# Side-chain edits in a minibinder against HypA

The site on HypA, a hydrogenase maturation factor from an Acidobacteriota bacterium, poses a mixed chemical problem. An exposed strand edge offers backbone hydrogen bonds, several glutamates carry negative charge, and a largely nonpolar surface lies between that strand and a helix. A binder must accommodate all three.

Target sequence: MEPWIQEFKLHELSIVSSVLDQLDELKKQHEGAVFSKVGLRVGELAGVDVDCLRFGFEAVVKDTHWERLALEIEQVPRRQRCPACSEEFRAENWATTCPKCGETETVVVAGQELEIAYVEVEE

Starting 66-residue minibinder: GPRLRFRAELLSRREVDDGVEVVVRVSRIGTDRYEDFTLTFPGRIDEQFRSVALIAIDKAKERLRQ

Backbone model:
């Protein structure tokens, strides 16, 4: 087995399974509702390959009761804030230095997300 | 007859003394109608696995059906 294939399947498939488990639990509470779409918010720093996540989702839902569930992924860029001057900026190319004042120890304020952002339901 | 369509969206999430507080917006798709809900969940379940959107769906459907 190719090592990258096995590692790829474990990480992103685990995330997909977690999302679907949450939706299965909620479906028990809303038996008359049809879940049509789930939106995920995935940060640049979440350690998740979005293409792999989408591929894993399509594979897992095929031939199941989730087959018609659509997946939408919102990718969230990494953003930093300078504690010295309060400037918020998009960090590019792993640069974390404040572009306004040169402070090198800035903090992450966006880009670590890995969560269900929304669901859509038909009833 | 046509089915009604709703979106339940997580607007914010923060830790509080009793667990996790979330704000969920439920909107009726195809309209500009929505309602926001603030909900608190106990910390007994991993926060990654909780989707608060769906708890608010039943509450919102009664208010947005009109």
């Amino acid at each position: 087995m190719e090592p990258w294939i096995q590692e790829f399947k474990l990480h992103e498939l685990s995330i997909v399974s977690s999302v679907l488990d949450q939706l299965d639990e909620l479906k028990k509470q809303h038996e008359g509702a049809v879940f049509s779409k789930v939106g995920l918010r995935v940060g640049e720093l979440a350690g998740v390959d979005v293409d792999c996540l989408r591929f894993g989702f399509e594979a897992v839902v095929k031939d199941t009761h989730w087959e018609r569930l659509a997946l939408e992924i919102e990718q969230v860029p990494r953003r930093q804030r300078c504690p010295a001057c309060s400037e918020e900026f998009r960090a590019e190319n792993w640069a974390t230095t404040c572009p306004k004042c040169g402070e090198t120890e800035t903090v992450v304020v966006a880009g670590q997300e890995l969560e269900i952002a929304y669901v859509e339901v038909e009833e | 007859g046509p089915r009604l369509r709703f979106r339940a969206e997580l607007l914010s999430r923060r830790e509080v003394d009793d667990g996790v507080e979330v704000v969920v917006r439920v909107s009726r798709i195809g309209t500009d109608r929505y309602e926001d809900f603030t909900l608190t969940f106990p910390g007994r379940i991993d926060e990654q696995f909780r989707s608060v959107a769906l708890i608010a769906i039943d509450k919102a459907k009664e208010r947005l059906r009109q």

All structures here are computed, and every statement about binding is a prediction from a modeled interface rather than a measurement.

The binder's first strand pairs with the target's edge strand, and its helix lies alongside. Each trial is compared with the reference, the best design so far, initially the starting sequence. Edited residues belong to the binder, and the residues they contact belong to the target.

## Trial 1: R3K, A8I

Loop residue Arg3 rests against Glu122 and Glu123, while strand residue Ala8 pairs with the Val119 backbone. Predicted binding is essentially unchanged, and the reference stays. Lys3 keeps only Glu123, and Ile8 adds side-chain contact with Val119. Binder Arg65 gains a salt bridge to Glu123 but binder Ile57 loses Val121, so gains and losses may cancel.

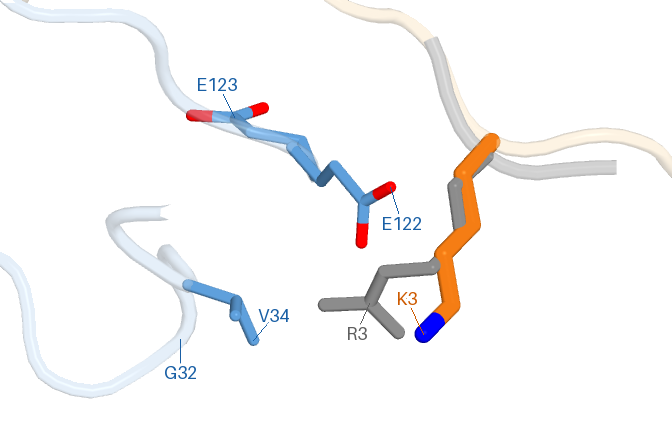
R3K near target Glu122 and Glu123, with the old side chain gray, the new one orange and target residues blue. The close-ups each come from a single predicted structure, whose polar contacts are dashed; the discussion ignores those that don't recur across predictions.

## Trial 2: L4Y, E9W, F49N, D58N

On the strand, Leu4 pairs with the Glu123 backbone and Glu9 contacts Tyr118. On the helix, Phe49 grazes Gln22 and Asp58 hydrogen-bonds to His30. The calculation strongly disfavors this set. No reliable bound structure emerges, so contacts cannot identify the cause.

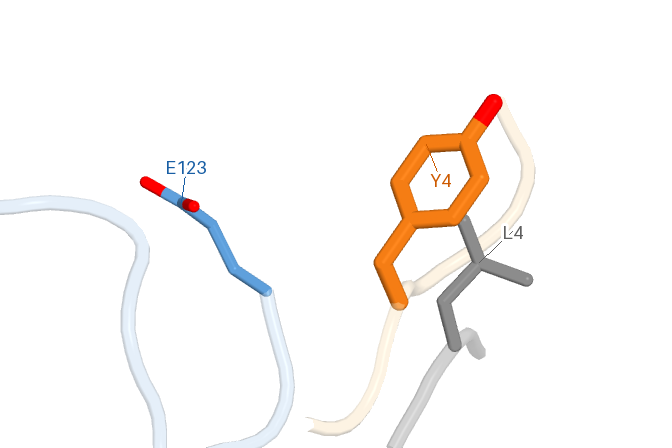
L4Y beside target Glu123.

## Trial 3: R3H, F6V, R13P, I57F

Arg3 contacts Glu122 and Glu123, Phe6 pairs with the Val121 backbone, Arg13 brushes Glu115, and helical Ile57 lies against Val121. Predicted binding is weaker. His3 engages only Glu123, Val6 preserves the pairing, and Pro13 makes no lasting contact. Phe57 reaches His30 as well as Val121, while binder Asp58 loses its bond to His30. The larger ring may displace that bond, though no edit is isolated.

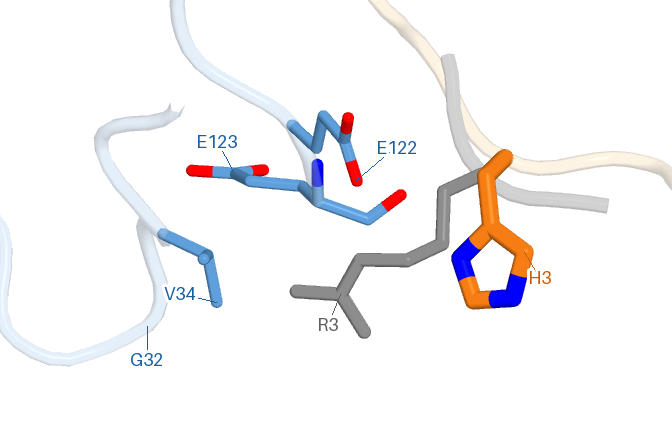
R3H near target Glu122 and Glu123.

## Trial 4: R5E, L54W

Strand residue Arg5 forms a salt bridge with Glu122, and helical Leu54 touches Leu26 and His30. The pair is predicted to be damaging. Trp54 extends to Ala33, Phe35 and Val121 and hydrogen-bonds to His30, but binder Ile57 loses Val121. Glu5 places a negative charge beside Glu122, and that repulsion may outweigh the added packing.

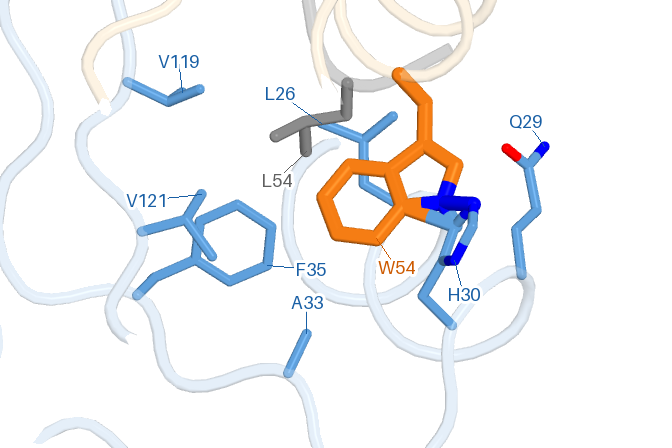
L54W among target Leu26, His30, Ala33, Phe35 and Val121.

## Trial 5: E9N, L10M

Glu9 contacts Tyr118, and Leu10 pairs with the Ala117 backbone. The calculation disfavors the variant. Both interactions survive, binder Phe49 gains Tyr118 and Val119, and binder Arg3 loses Glu122. These shifts offer no clear explanation.

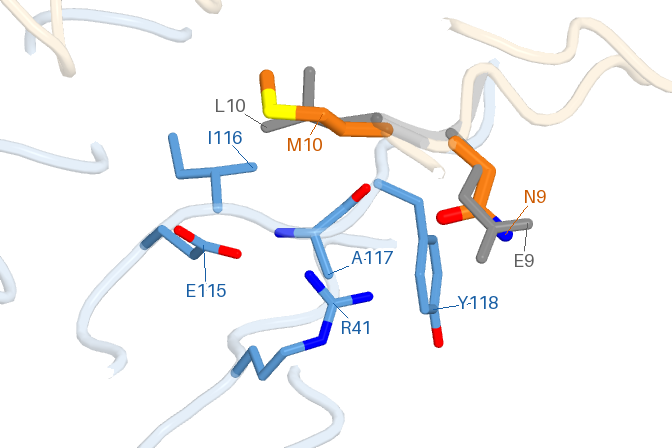
E9N and L10M near target Arg41, Ala117 and Tyr118.

## Trial 6: R3W, A8R, L10F, I29L

Arg3 contacts Glu122 and Glu123, Ala8 and Leu10 pair with Val119 and Ala117, and loop residue Ile29 touches Glu120. Predicted binding is much weaker, and the binder's position becomes uncertain. Arg8 may bring charge too near the nonpolar Val119, but the other edits could also be responsible.

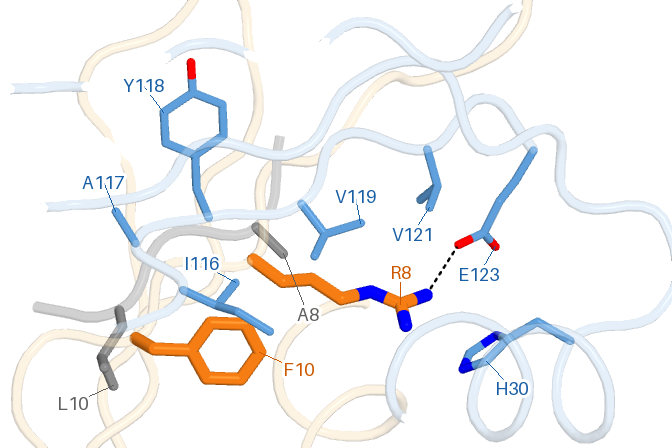
A8R and L10F near target Ala117, Val119 and Val121.

## Trial 7: F49I, R50F, L54M

All three edits lie in the helix, where Phe49 and Arg50 only skim Gln22 and Leu54 contacts Leu26 and His30. The combination is predicted to be advantageous and becomes the reference. Phe50 settles among Val19, Gln22, Leu23, Leu26, Val38, Ile116 and Val119. Ile49 reaches Ile116, and Met54 adds Phe35. Burying this nonpolar surface probably outweighs two costs: binder Asp58 loses its His30 bond and approaches the like-charged Glu123, and binder Lys61 packs less against Glu123.

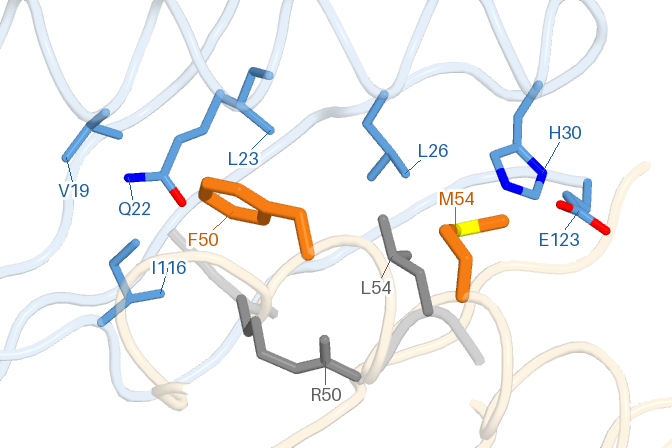
R50F and L54M near target Val19, Leu23, Leu26, His30 and Ile116, with the old binder laid onto the new pose.

## Trial 8: L4R, F6R, R7F, D46V

Leu4 and Phe6 pair with the Glu123 and Val121 backbones. Arg7 contacts Tyr118 and forms a salt bridge with Glu120, although it sits near the positive Lys37. Helical Asp46 grazes Gln22. These edits are predicted to be severely damaging, and no dependable complex results. Swapping charged and nonpolar side chains along the pairing strand is a plausible cause.

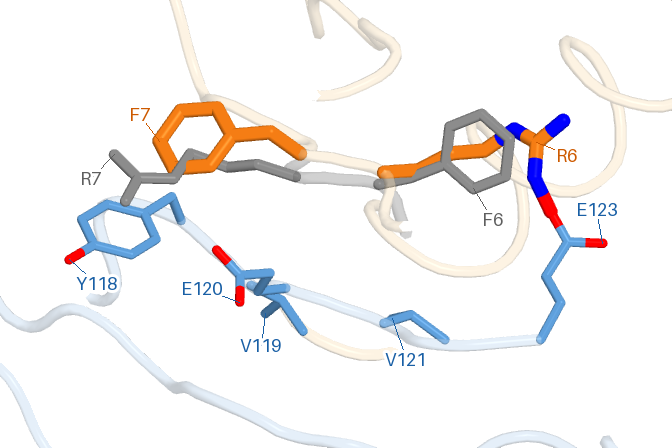
R7F and F6R near target Tyr118, Glu120 and Val121.

## Trial 9: V20I, A53M

Val20, in the binder's second strand, has no lasting target contact, and helical Ala53 just reaches Val119. Predicted binding is stronger, and both edits enter the reference. Met53 spans Ile116, Tyr118 and Val119, while Ile20 stays outside the interface. The long, flexible methionine probably fills space left by alanine, although an indirect effect of Ile20 is possible.

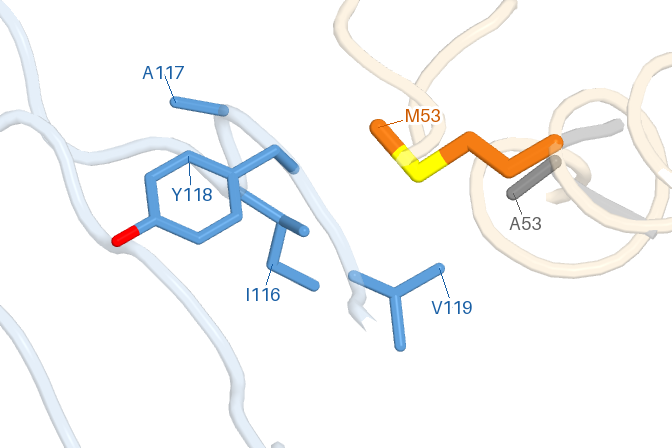
A53M against target Ile116, Tyr118 and Val119.

## Trial 10: G19R, D46S, S51P

Gly19 sits in a binder loop with no steady target contact. In the helix, Asp46 brushes Gln22, and Ser51 brushes Leu26 and Gln29. The set is predicted to be tolerated, and the reference stands. Arg19 finds no partner, while Ser46 and Pro51 remain peripheral, consistent with the lack of effect.

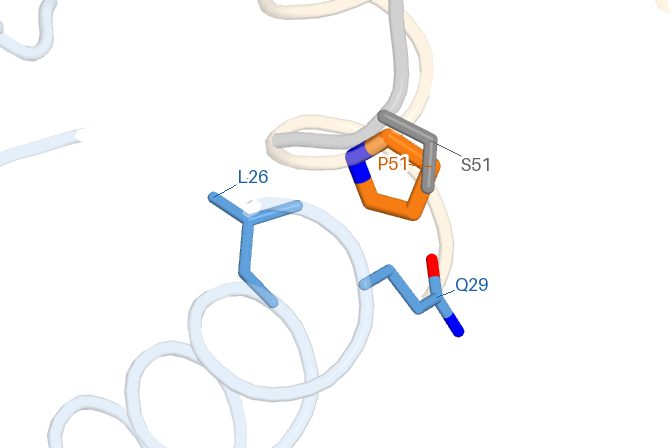
S51P near target Leu26 and Gln29.

## Trial 11: L4E, A8Y, M53I, I57V

Leu4 and Ala8 pair with Glu123 and Val119. Met53 covers Ile116, Tyr118 and Val119, and Ile57 touches Val121. This variant is disfavored by the calculation. The pairing holds and Tyr8 packs against Val119 and Val121, but the shorter Ile53 and Val57 lose steady contact. Binder Ile49 also loses Ile116, and binder Phe50 shifts from Gln22 and Leu23 toward Tyr118. Looser helix packing likely outweighs the gains, which include a salt bridge from binder Arg65 to Glu123.

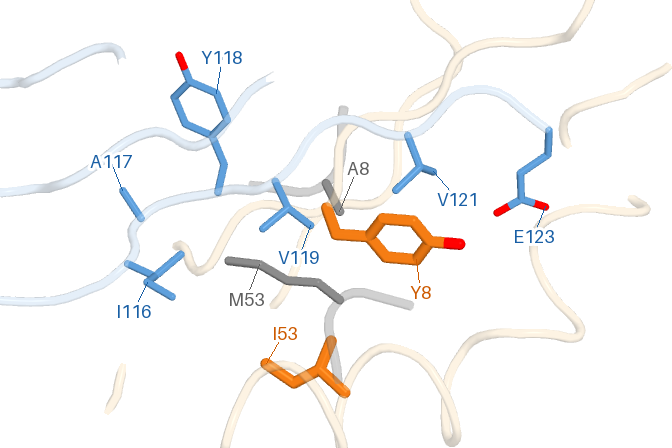
A8Y and M53I near target Ile116, Tyr118, Val119 and Val121.

## Trial 12: R7Y, F50A

Arg7 contacts Tyr118 and forms a salt bridge with Glu120, and Phe50 occupies the hollow between the target's helix and strands. Predicted binding weakens. Tyr7 retains only Tyr118, and Ala50 keeps just Leu26, with a backbone hydrogen bond to Gln22. Both the emptied hollow and the lost salt bridge probably contribute, despite new packing of binder Leu10 and Met53 on Ala117.

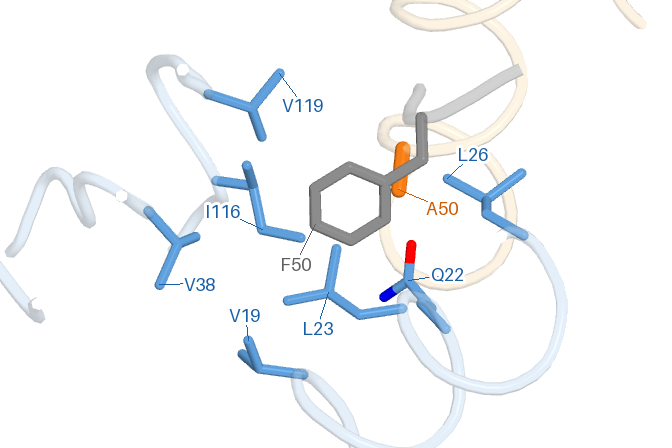
F50A among target Val19, Leu23, Leu26, Val38, Ile116 and Val119.

## Trial 13: S51P, E62D

Ser51 lightly touches Leu26 and Gln29, and Glu62, further along the helix, has no steady partner. The calculation shows no clear preference, so neither edit is kept. Pro51 grazes Leu26 and Asp62 stays uninvolved. Binder Arg5 loses a salt bridge it has formed with Glu120 in the reference, which suggests that this bridge is dispensable.

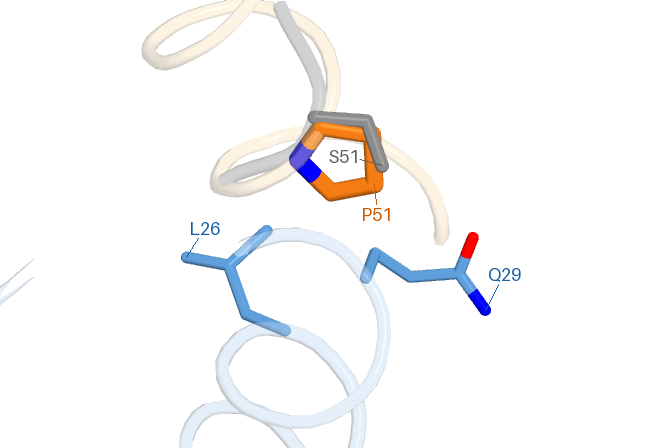
S51P beside target Leu26 and Gln29.

## Trial 14: F6Y, R7S, M53L, K61R

Phe6 pairs with Val121, Arg7 engages Tyr118 and Glu120, Met53 covers Ile116, Tyr118 and Val119, and helical Lys61 forms a salt bridge with Glu123. Together the edits are predicted to be damaging. Tyr6 and Arg61 preserve their interactions, but Ser7 gives up the salt bridge and Leu53 misses Ile116. Binder Met54 also loses a contact with Val121. Lost charge pairing and reduced nonpolar coverage are the likely reasons.

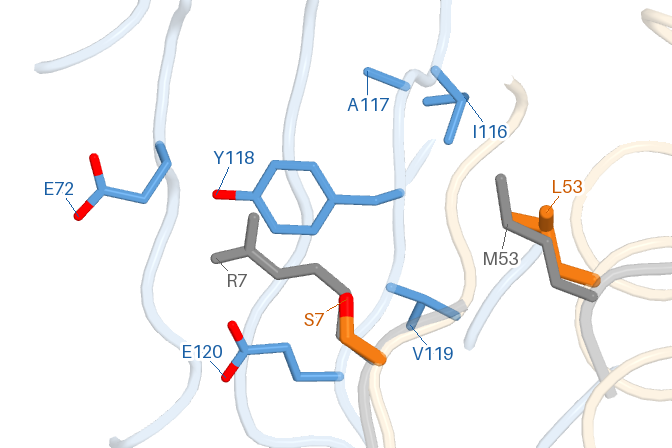
M53L and R7S near target Ile116, Tyr118, Val119 and Glu120.

## Trial 15: D46S, Q48N

Early in the helix, Asp46 skims Gln22 and Gln48 has no lasting contact. Predicted binding holds about level, leaving the reference in place. Ser46 withdraws, while Asn48 touches Gln22 and hydrogen-bonds to its backbone. A polar bond at the rim may add little because water can make a similar one.

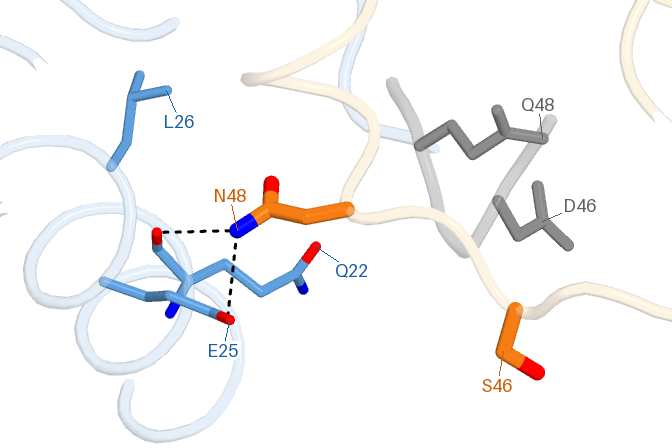
Q48N and D46S near target Gln22, Glu25 and Leu26.

## Trial 16: L4G, R7P, E9R, I49M

Leu4 pairs with Glu123, Arg7 engages Tyr118 and Glu120, Glu9 contacts Tyr118, and Ile49 touches Ile116. The variant is heavily disfavored by the calculation, which cannot place it reliably. Proline lacks an amide hydrogen and glycine adds flexibility, so either could destabilize the pairing strand.

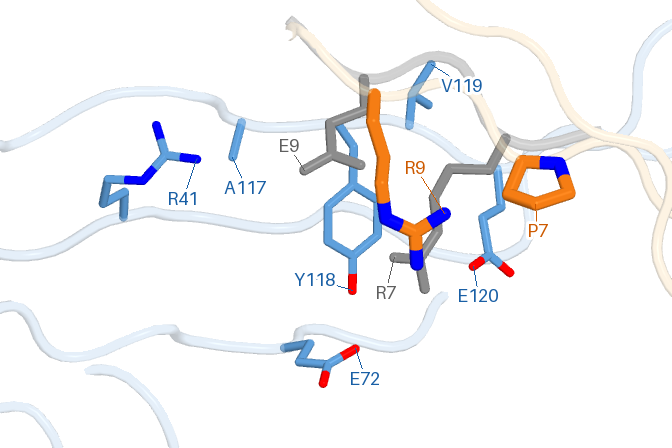
R7P and E9R near target Arg41, Tyr118 and Glu120, with the variant laid onto the earlier design's pose.

## Trial 17: R5L, V24I, S51P, R65A

Arg5 forms salt bridges with Glu120 and Glu122, and Ser51 brushes Leu26 and Gln29. Val24 in the second strand and Arg65 at the helix end have no steady partners. The calculation favors this set, which becomes the reference. Leu5 lies across Glu120, Val121 and Glu122, Pro51 now packs on Leu26, and binder Asp46 gains a backbone hydrogen bond to Gln22. Ile24 and Ala65 stay outside the interface. Since S51P appears in two neutral trials, Leu5 is a plausible contributor, perhaps by covering the glutamates' nonpolar stems, but its effect is not isolated.

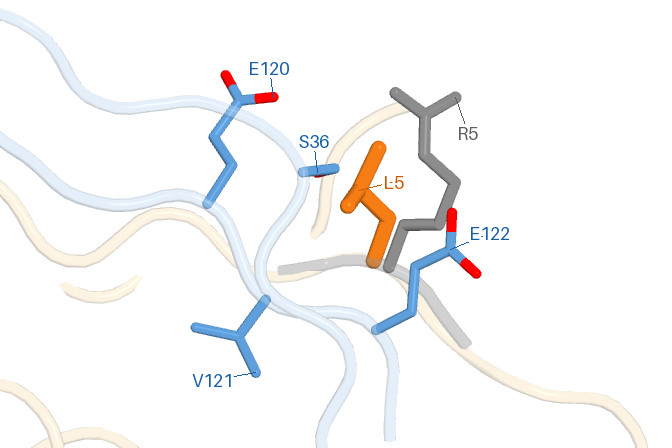
R5L against target Glu120, Val121 and Glu122.

## Trial 18: R7Y, E9R, I49T, M53P

Arg7 and Glu9 both touch Tyr118, and in this reference they form salt bridges with Glu120 and Arg41, respectively. Ile49 contacts Ile116, and Met53 covers Ile116, Tyr118 and Val119. Predicted binding is far weaker, with no credible bound arrangement. Arg9 would face a like charge, Tyr7 cannot form a salt bridge, and Pro53 could distort the helix, so several causes are possible.

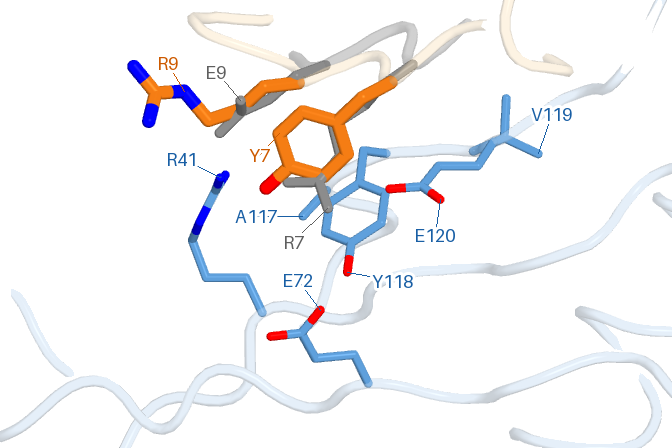
R7Y and E9R near target Arg41, Tyr118 and Glu120, with the variant laid onto the earlier design's pose.

## Trial 19: R3S, F6A, E47S, M53F

Here Arg3 hydrogen-bonds to the Gly32 and Glu122 backbones, forms a salt bridge with Glu122 and touches Glu123. Phe6 pairs with Val121, helical Glu47 grazes Gln22, and Met53 covers Ile116, Tyr118 and Val119. The edits are predicted to be damaging. Ser3 contacts only Glu122, through packing and a hydrogen bond, and Phe53 misses Ile116. Ala6 and Ser47 keep the earlier contacts, so the losses at positions 3 and 53 are the most evident explanation.

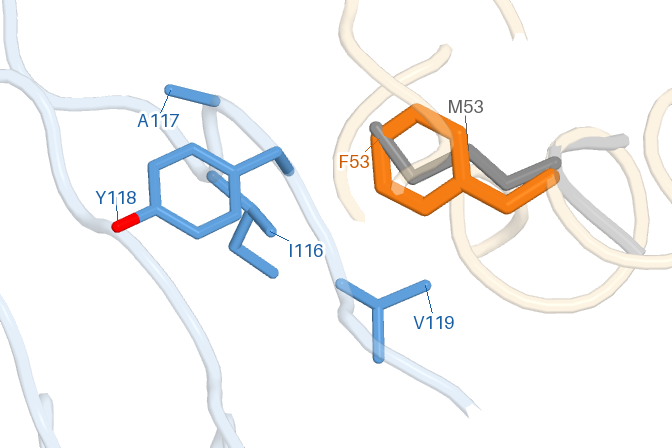
M53F near target Ile116, Tyr118 and Val119.

## The resulting design

The best design comes from trial 17 and carries R5L, V20I, V24I, F49I, R50F, S51P, A53M, L54M and R65A. Its interface is modeled with confidence, and its predicted binding is much stronger than that of the starting design.

Final sequence: GPRLLFRAELLSRREVDDGIEVVIRVSRIGTDRYEDFTLTFPGRIDEQIFPVMMIAIDKAKERLAQ

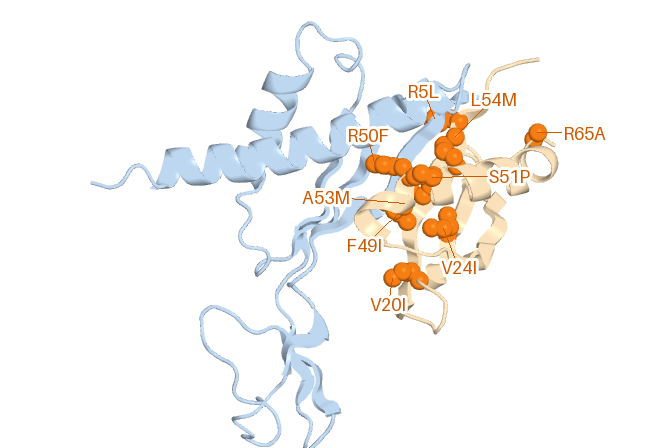
The whole final complex, with the target pale blue, the binder pale orange and side chains that differ from the start as orange spheres.

## What this target wants from a binder

The predictions favor an intact strand whose positions 4, 6, 8 and 10 pair with the backbones of target Glu123, Val121, Val119 and Ala117. Around it, they favor complementary charges: binder Arg3 with Glu122, Arg7 with Glu120, Glu9 with Arg41 and Lys61 with Glu123. Binder Arg13 also meets Glu115. Not every glutamate needs a positive partner, since the best design has leucine at position 5.

On the binder's helix, the predictions favor nonpolar side chains with enough reach. Phe50 fills the hollow lined by target Val19, Leu23, Leu26, Val38, Ile116 and Val119, supported by binder Ile49, Met54 and Ile57. Methionine suits position 53, where isoleucine, leucine and phenylalanine all miss target Ile116. Polar edits at rim positions 46 and 48 make little predicted difference.

The calculation disfavors variants that shrink binder residue 50 or 57, remove Arg7, or put a like charge at position 5 or 9. Proline in the pairing strand or mid-helix also accompanies weaker predicted binding, although it is tolerated at position 51. Because every trial combines edits, these position-level preferences remain inferences.